The binder covers a surface where a helix lies beside a beta strand in a leucine-rich repeat domain, L domain-containing protein from Medicago truncatula. The helix presents several hydrophobic side chains, while the strand mixes hydrophobic and positively charged ones.

Target sequence: MMMMRRSINCFCRFVDTCMLSPCARNQPIKIFGLKCRPRIYDVNLQKSLHAWVEAAKQRYVEEFNLIAHYTRLNPIIFTSQTLFVLKLEWLHVENYNFYVDLPSLKILGLKYVCCENQNDFIKLLNACPILQDLHIFYPRYSRLLKYDAHF

Starting minibinder, 67 residues: SMKLKIIAKKLPGGLVERLEILTLVDDNDPDKFFGEVVVQSMPIPEGVDLPDDYVEEREVTEEELLQ

Predicted complex (target, then binder):
């Protein structure tokens, strides 16, 4: 059964057009949201996601929402001068050279999000000087979540 | 199936914010794969006179999306 594979490829081409086309890349955007539930790790989806995150940042995104099962997030979005809302779910943030600078961020949501180093989470909180809302959820049954935080 | 939803909101000064939502659902098994992307542009002038709360929703094909 291959019908879902064609549909996933078509979905990714649509997002490529919206985010990466020559006409689109120079247009500021306000909101980028992506919810994606592949059954397993998909290297092509992972490459596309990286490109879409880069494009959103380059286009001065203000609200970034990402729910992306079985994916890893390069932390380039964590150095954004314009980002106002950041919500991440069901993903792993990679990179041990993690730089964070989020001077405009007011709303931060992390649900089922893992970091390689627990200190990276502390760095994230310290980089958000005007943060108003913080929502963090870590289910105790997940072996990828190593901390319990309430804010 | 793929469904495109477009919402246009009129702003002062003749500007329009467009919100586009593309949703992909497996018709045979909705829990197998789900993809949704939402993109909202910054306000731009719109050459078409729209109602204050314009909403469009339809199923789409690959050919239509790549235009």
């Amino acid at each position: 059964m291959m019908m879902m594979r064609r549909s996933i490829n078509c979905f990714c081409r649509f997002v490529d057009t919206c985010m990466l086309s020559p006409c689109a890349r120079n247009q500021p955007i306000k909101i980028f949201g992506l919810k994606c539930r592949p059954r397993i790790y998909d290297v092509n989806l992972q490459k596309s996601l990286h490109a879409w995150v880069e494009a959103a940042k380059q286009r001065y995104v203000e609200e970034f929402n990402l729910i992306a099962h079985y994916t890893r997030l390069n932390p380039i979005i964590f150095t954004s001068q314009t980002l106002f809302v950041l919500k991440l779910e069901w993903l792993h943030v990679e990179n041990y050279n993690f730089y964070v600078d989020l001077p405009s961020l007011k709303i931060l949501g992390l649900k089922y999000v893992c970091c390689e180093n627990q200190n990276d989470f502390i760095k994230l909180l310290n980089a958000c000087p005007i943060l108003q809302d913080l929502h963090i959820f870590y289910p105790r049954y997940s072996r990828l979540l190593k901390y319990d935080a309430h804010f | 199936s793929m469904k495109l939803k477009i919402i246009a909101k009129k702003l002062p000064g003749g500007l329009v914010e467009r919100l586009e939502i593309l949703t992909l659902v497996d018709d045979n098994d909705p829990d197998k794969f789900f993809g949704e992307v939402v993109v909202q542009s910054m306000p731009i002038p719109e050459g078409v006179d729209l109602p204050d709360d314009y909403v469009e929703e339809r199923e789409v094909t690959e050919e239509e999306l790549l235009q």

All structures and effects on binding described here come from computation, not experiment. At the start, the binder's third strand pairs with the target strand through backbone hydrogen bonds, and binder L22, L24 and V37 rest against the target helix. Substitutions are always in the binder, and each variant is built on and compared with the current lead, the best design so far.

## Variant 1: Q40T

Would Q40T compromise the binder's hold on the target?

Prediction: Yes, the hold likely weakens. In the binder's third strand, Q40 lies against target K30 and I31 and hydrogen-bonds to their backbone. The shorter, branched threonine may fit less well, but the variant has no reliable bound model to show this. The starting design stays.

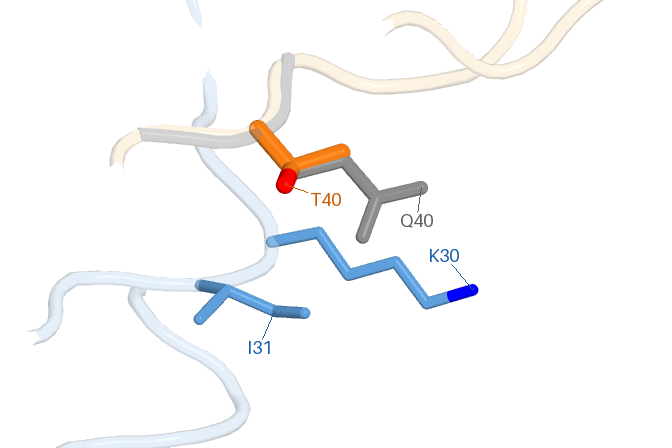
Q40T beside target K30 and I31, with the old side chain gray, the new one orange and target residues blue. Here and below, any dashes link polar atoms that lie close in one sampled model; the text follows the consensus of the predictions, so the two can differ.

## Variant 2: V37P

Would V37P be worth keeping for binding purposes?

Prediction: No, predicted binding declines sharply. Binder V37, midway along the third strand, touches target F11, F14, V15 and F32. The variant cannot be placed with confidence. Proline lacks a backbone NH and restricts the chain's shape, so it probably distorts the pairing strand.

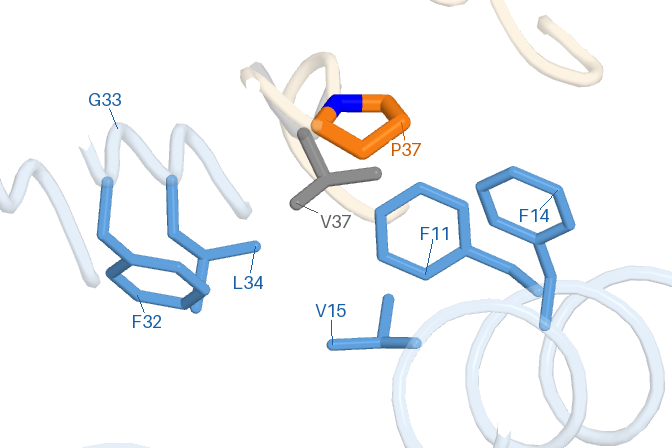
V37P overlaid on the earlier pose, near target F11, F14, V15 and F32.

## Variant 3: F33W

Could F33W boost affinity for the target?

Prediction: No, binding likely stays level. Binder F33 rests on target R37, whereas tryptophan rests on target K35. Elsewhere, binder V39 gains contact with target F32, and binder Q40 stops packing against target K30. These exchanges appear to balance, and the substitution is not kept.

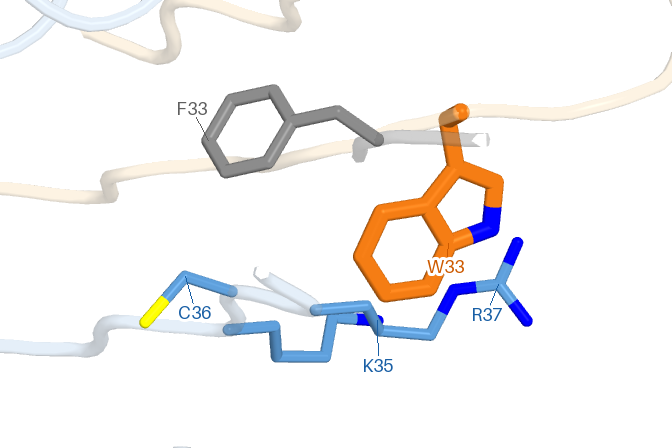
F33W near target K35, C36 and R37, with the old binder overlaid on the new pose.

## Variant 4: E17N, L24V, F33Y

Do E17N, L24V and F33Y reduce how well the binder holds on?

Prediction: Yes, the modelled hold is reduced, and no dependable arrangement emerges. Asparagine cannot reproduce the salt bridge from binder E17 to target K30, and valine has less reach than binder L24 toward target S7, I8 and F11. F33Y adds a hydroxyl to the ring that meets target R37. Any of the three could contribute.

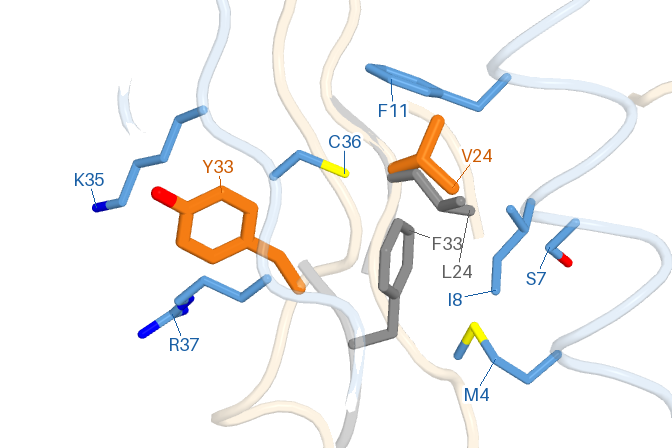
F33Y and L24V overlaid on the earlier pose, near target S7, I8, F11 and R37.

## Variant 5: L22A, V37A, V38A

What is the expected affinity change with L22A, V37A and V38A?

Prediction: None to speak of, so the current lead stays. Binder A22 retains only target F14, and binder A37 only target F11. Binder A38 keeps the backbone bond to target G33, which needs no particular side chain. New packing, including binder V39 against target M19, may offset the losses.

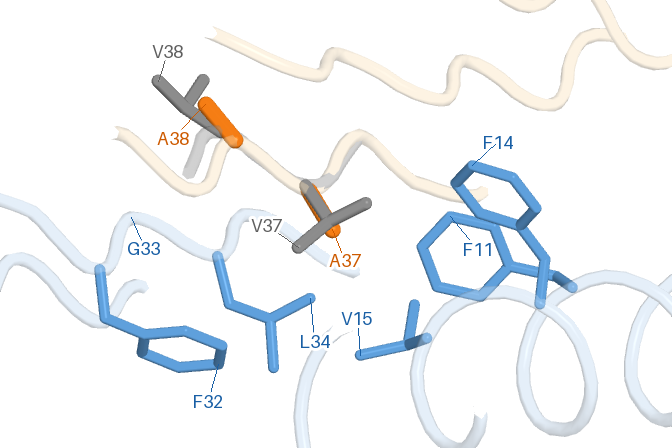
V37A and V38A near target F11, F14, V15, F32 and G33.

## Variant 6: K32Y

Would K32Y loosen the binder's grip?

Prediction: Unlikely; the grip probably tightens. Binder K32, in the loop before the third strand, only grazes target R37. Tyrosine hydrogen-bonds to that residue's backbone and lies against target R37 and R39. A ring with a polar tip plausibly suits these arginines better than another positive charge. K32Y joins the current lead.

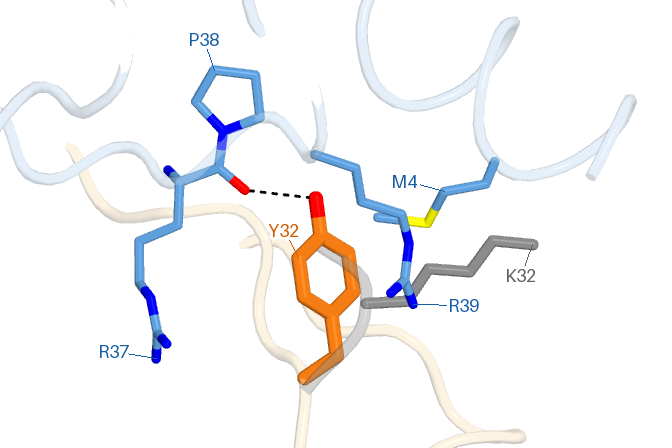
K32Y near target M4, R37, P38 and R39.

## Variant 7: G35E

If G35E were adopted, would binding benefit?

Prediction: No, computed binding falls steeply. In the pairing strand, binder G35 makes only glancing contact with target F11, K35 and C36. A charged side chain may lack room in this arrangement, though the variant's placement is too uncertain to confirm that.

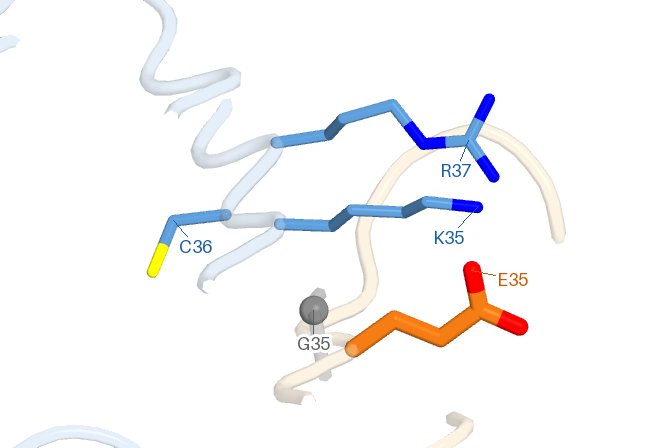
G35E near target K35, C36 and R37.

## Variant 8: E62L

Could E62L strengthen binding?

Prediction: No, it likely weakens binding greatly. On the binder's helix, E62 forms a salt bridge with target R6 and touches target C10. Leucine cannot supply the negative charge, which may be why no convincing complex is found.

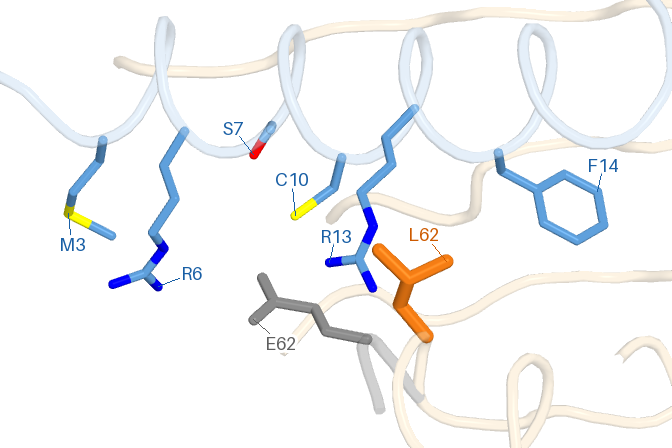
Binder E62L near target R6, S7, C10 and R13.

## Variant 9: D26E, F33G, E36R

Do D26E, F33G and E36R weaken the binder's hold?

Prediction: Yes, the expected hold is much weaker, with no trustworthy bound structure. In the current lead, binder D26 touches target M4, while binder F33 and E36 meet target K35 through packing and a backbone bond, respectively. Glycine removes a ring and arginine brings positive charge toward a positive strand, but their effects cannot be separated from that of D26E.

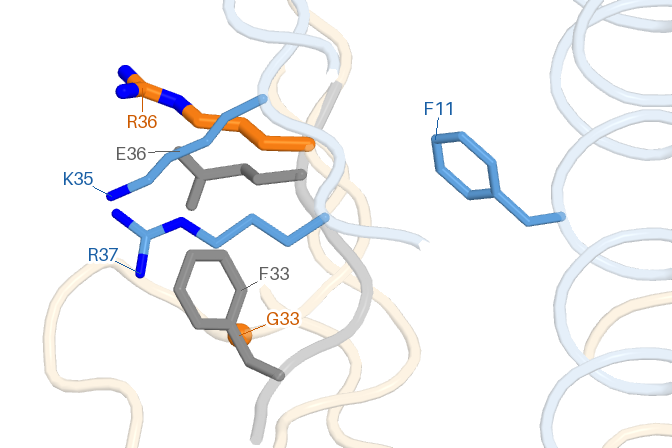
E36R and F33G near target F11, K35 and R37.

## Variant 10: V37P, V38K, S41I

What affinity change is expected from V37P, V38K and S41I?

Prediction: A large decrease. Binder V37 occupies the hydrophobic patch around target F11, binder V38 bonds to the backbone of target G33, and binder S41 brushes target P28, I29 and K30. The new contacts are uncertain. Proline is a plausible cause given variant 2, although the other substitutions may contribute.

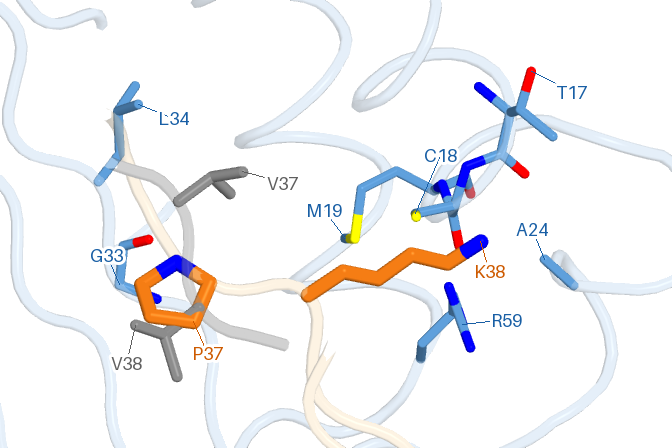
V37P and V38K overlaid on the earlier pose, near target C18, M19, G33 and L34.

## Variant 11: Y32M

Would Y32M compromise the hold on the target?

Prediction: Yes, probably severely. Methionine has neither the ring that lies against target R37 and R39 nor a hydroxyl to bond with the target backbone, and the binder finds no settled position. That loss may be only part of the explanation, since the starting design manages with lysine here.

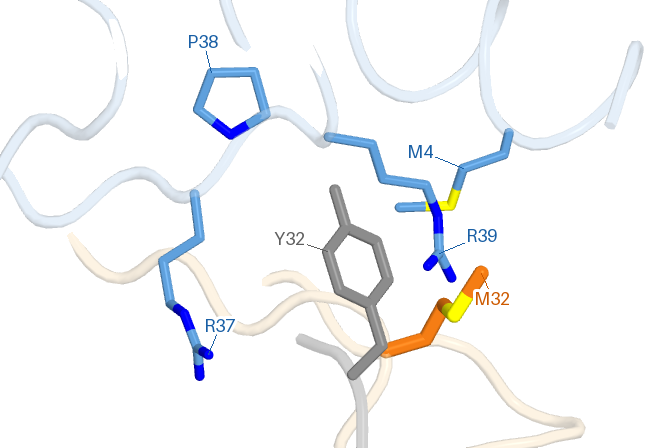
Y32M overlaid on the earlier pose, near target M4, R37, P38 and R39.

## Variant 12: Y32K, M42K

Would Y32K and M42K be worth keeping together?

Prediction: Not especially; predicted binding barely changes. Lysine at binder position 32 gives up the contacts with target R37 and R39. Binder K42 preserves methionine's contacts, adding a salt bridge to the target's E62 and a hydrogen bond to the backbone of target Y60. A gain at one end of the strand may cancel a loss at the other, and neither substitution is kept.

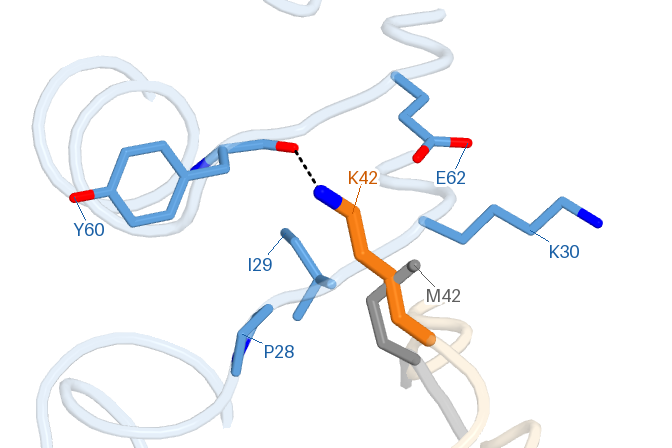
M42K near target P28, I29, K30, Y60 and E62.

## Variant 13: L22K, D31R

Could L22K and D31R boost affinity?

Prediction: No, it likely stays level. L22K loses the packing against target F11 and F14, while D31R brings a previously unengaged loop position against target M3 and into a backbone bond with target M4. The binder shifts, gaining other contacts but losing its E17 salt bridge to target K30. The current lead is unchanged.

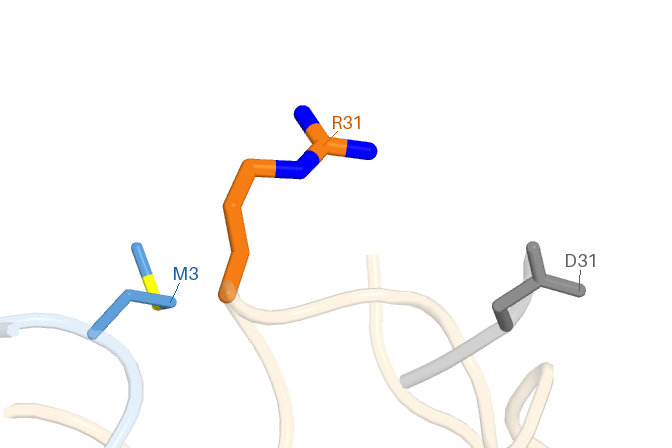
D31R near target M3, with the old binder overlaid on the new pose.

## Variant 14: V37H

Does V37H reduce how well the binder holds on?

Prediction: Yes, the modelled hold is greatly reduced. Histidine keeps contact with target F11, V15 and F32, loses target F14 and L34, and gains target M19 and a hydrogen bond to the backbone of target G33. Burying a polar ring in this hydrophobic patch may cost more than the new contacts return.

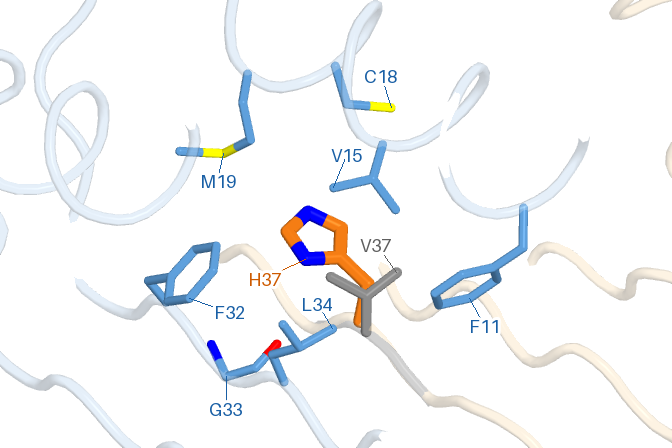
V37H near target F11, V15, M19, F32 and G33.

## Variant 15: V37P

What is the expected affinity change for V37P, now alongside binder Y32?

Prediction: A large decrease. Valine's fit against target F11, F14, V15, F32 and L34 gives way to an unresolved binding position. The tyrosine in the loop apparently cannot make up for proline in the middle of the strand.

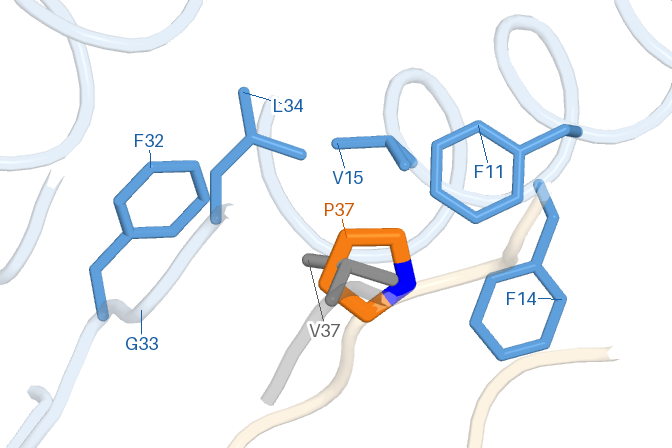
V37P overlaid on the earlier pose, near target F11, F14, V15, F32 and L34.

## Variant 16: E36W, V38M

Would E36W and V38M compromise the binder's hold?

Prediction: Unlikely; the hold probably tightens. Binder E36 and V38 contribute backbone bonds to target K35 and G33. After substitution, binder W36 spreads across target F11, V15, C18, M19, F32 and L34, and binder M38 meets target M19 and I29.

The strand pairing appears to slide by one residue: binder F33, G35 and V37 now bond to target R37, K35 and G33, respectively. Binder Y32 also moves its hydrogen bond from target R37 to target M4. Because side chains alternate sides along a strand, such a slide would turn both new residues toward the hydrophobic surface. Filling it plausibly explains the gain, though neither substitution is tested alone. Both enter the current lead.

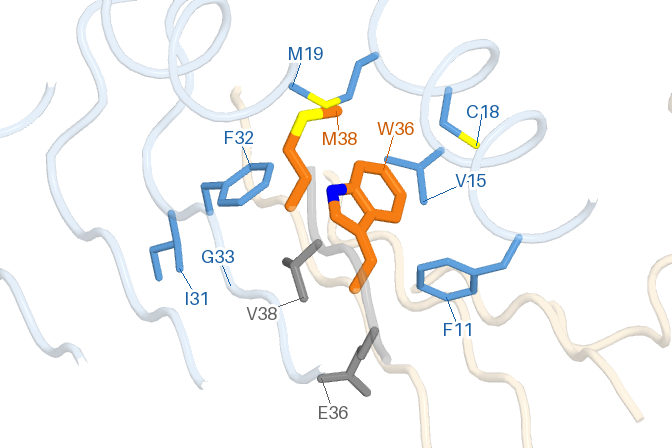
E36W and V38M near target F11, V15, C18, M19 and F32, with the old binder overlaid on the new pose.

## Variant 17: Y32K, V37A, M38Q

If Y32K, V37A and M38Q were adopted, would they be worth keeping?

Prediction: No, computed binding declines sharply. Y32K loses contact with target M4, I8, P38 and R39. Binder A37 turns to target F11, while binder Q38 takes over the backbone bond to target G33 in place of methionine's packing against target M19 and I29. Binder W36 also loses target M19. The strand seems to slip back toward its earlier pairing, with no single cause isolated.

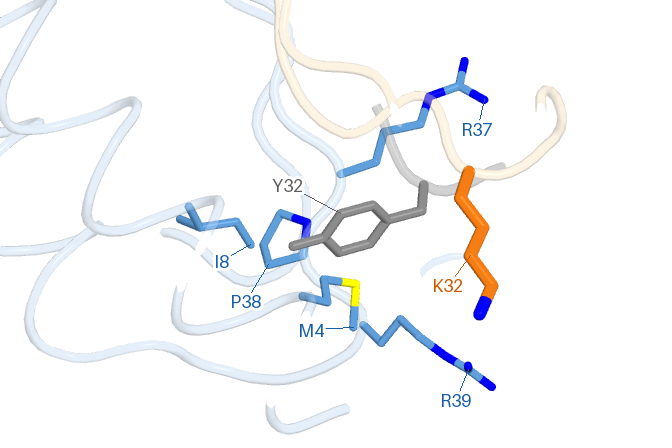
Y32K near target M4, I8, R37, P38 and R39.

## Variant 18: F34M, G35E, S41I

Could F34M, G35E and S41I boost affinity?

Prediction: Yes, they likely do, and all three are carried forward. Binder M34 keeps phenylalanine's contacts with target I8, F11, C36 and L45, though not target R37 and P38. Binder E35 adds a salt bridge to its backbone bond with target K35, and binder I41 rests on target K30, where serine only skims target Q27 and P28. Binder Y32 loses its hydrogen bond to target M4.

Credit cannot be divided, but the contrast with variant 7 is instructive. The shifted pairing may now point glutamate toward a complementary lysine and away from the hydrophobic patch.

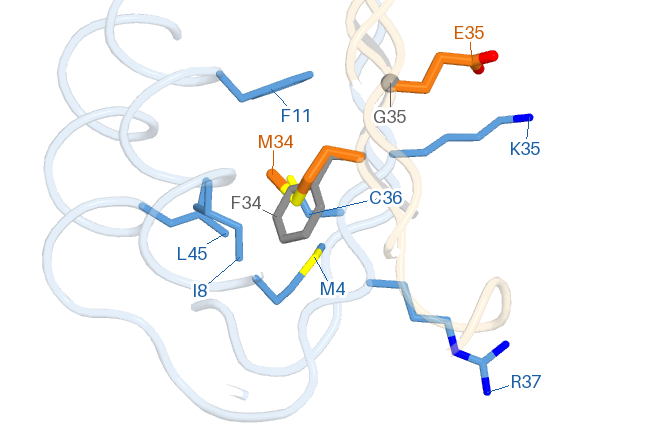
F34M and G35E near target I8, F11, K35, C36 and L45.

## Variant 19: Y32K, M34F, E35P

Do Y32K, M34F and E35P reduce the binder's hold?

Prediction: Yes, the predicted hold is reduced. Y32K replaces packing against target M4, P38 and R39 with a positive charge close to that arginine. M34F trades target F11 and L45 for target M4 and R37. E35P keeps a backbone bond to target K35 but forfeits the salt bridge. Binder D29 also loses its salt bridge to target R39, so poorer charge matching may contribute. None of the three is kept.

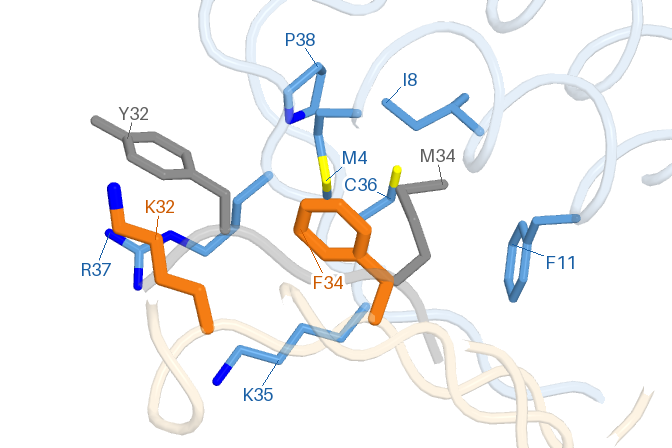
M34F and Y32K near target M4, I8, F11, C36 and R37.

## The final design

Variant 18 is the overall best, combining K32Y, F34M, G35E, E36W, V38M and S41I. It is predicted to bind far better than the start, with a confidently modelled interface.

Final sequence: SMKLKIIAKKLPGGLVERLEILTLVDDNDPDYFMEWVMVQIMPIPEGVDLPDDYVEEREVTEEELLQ

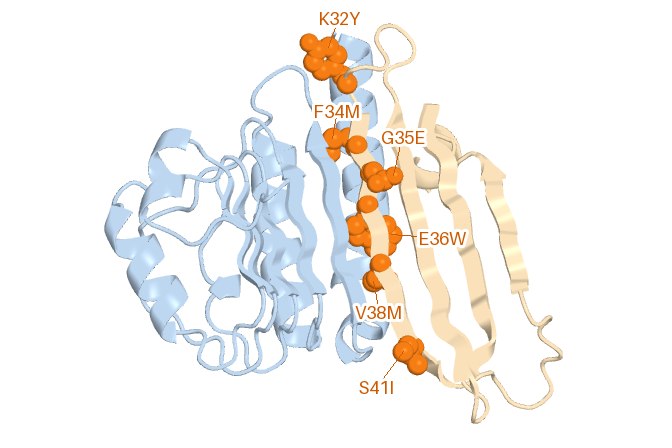
The final complex, with the target pale blue, the binder pale orange and side chains that differ from the start as orange spheres.

## What this target wants

The predictions favor a binder strand that pairs with the target backbone from K30 to R37 and turns hydrophobic side chains toward the adjoining surface. Binder W36 covers the patch around target F11, V15 and F32, flanked by methionines at binder positions 34 and 38. Binder L22 and L24 add packing against the helix, and tyrosine is the preferred residue among those tried at binder position 32. Around this core, acidic binder residues E17, D29, E35 and E62 meet target K30, R39, K35 and R6, respectively.

The predictions disfavor proline or histidine at binder position 37, threonine at 40 and leucine at 62, all tested in the earlier strand pairing, as well as losing binder Y32 without compensation. Glutamate at binder position 35 appears to suit only the later pairing, so each side chain is best chosen for the direction it faces in the modelled complex.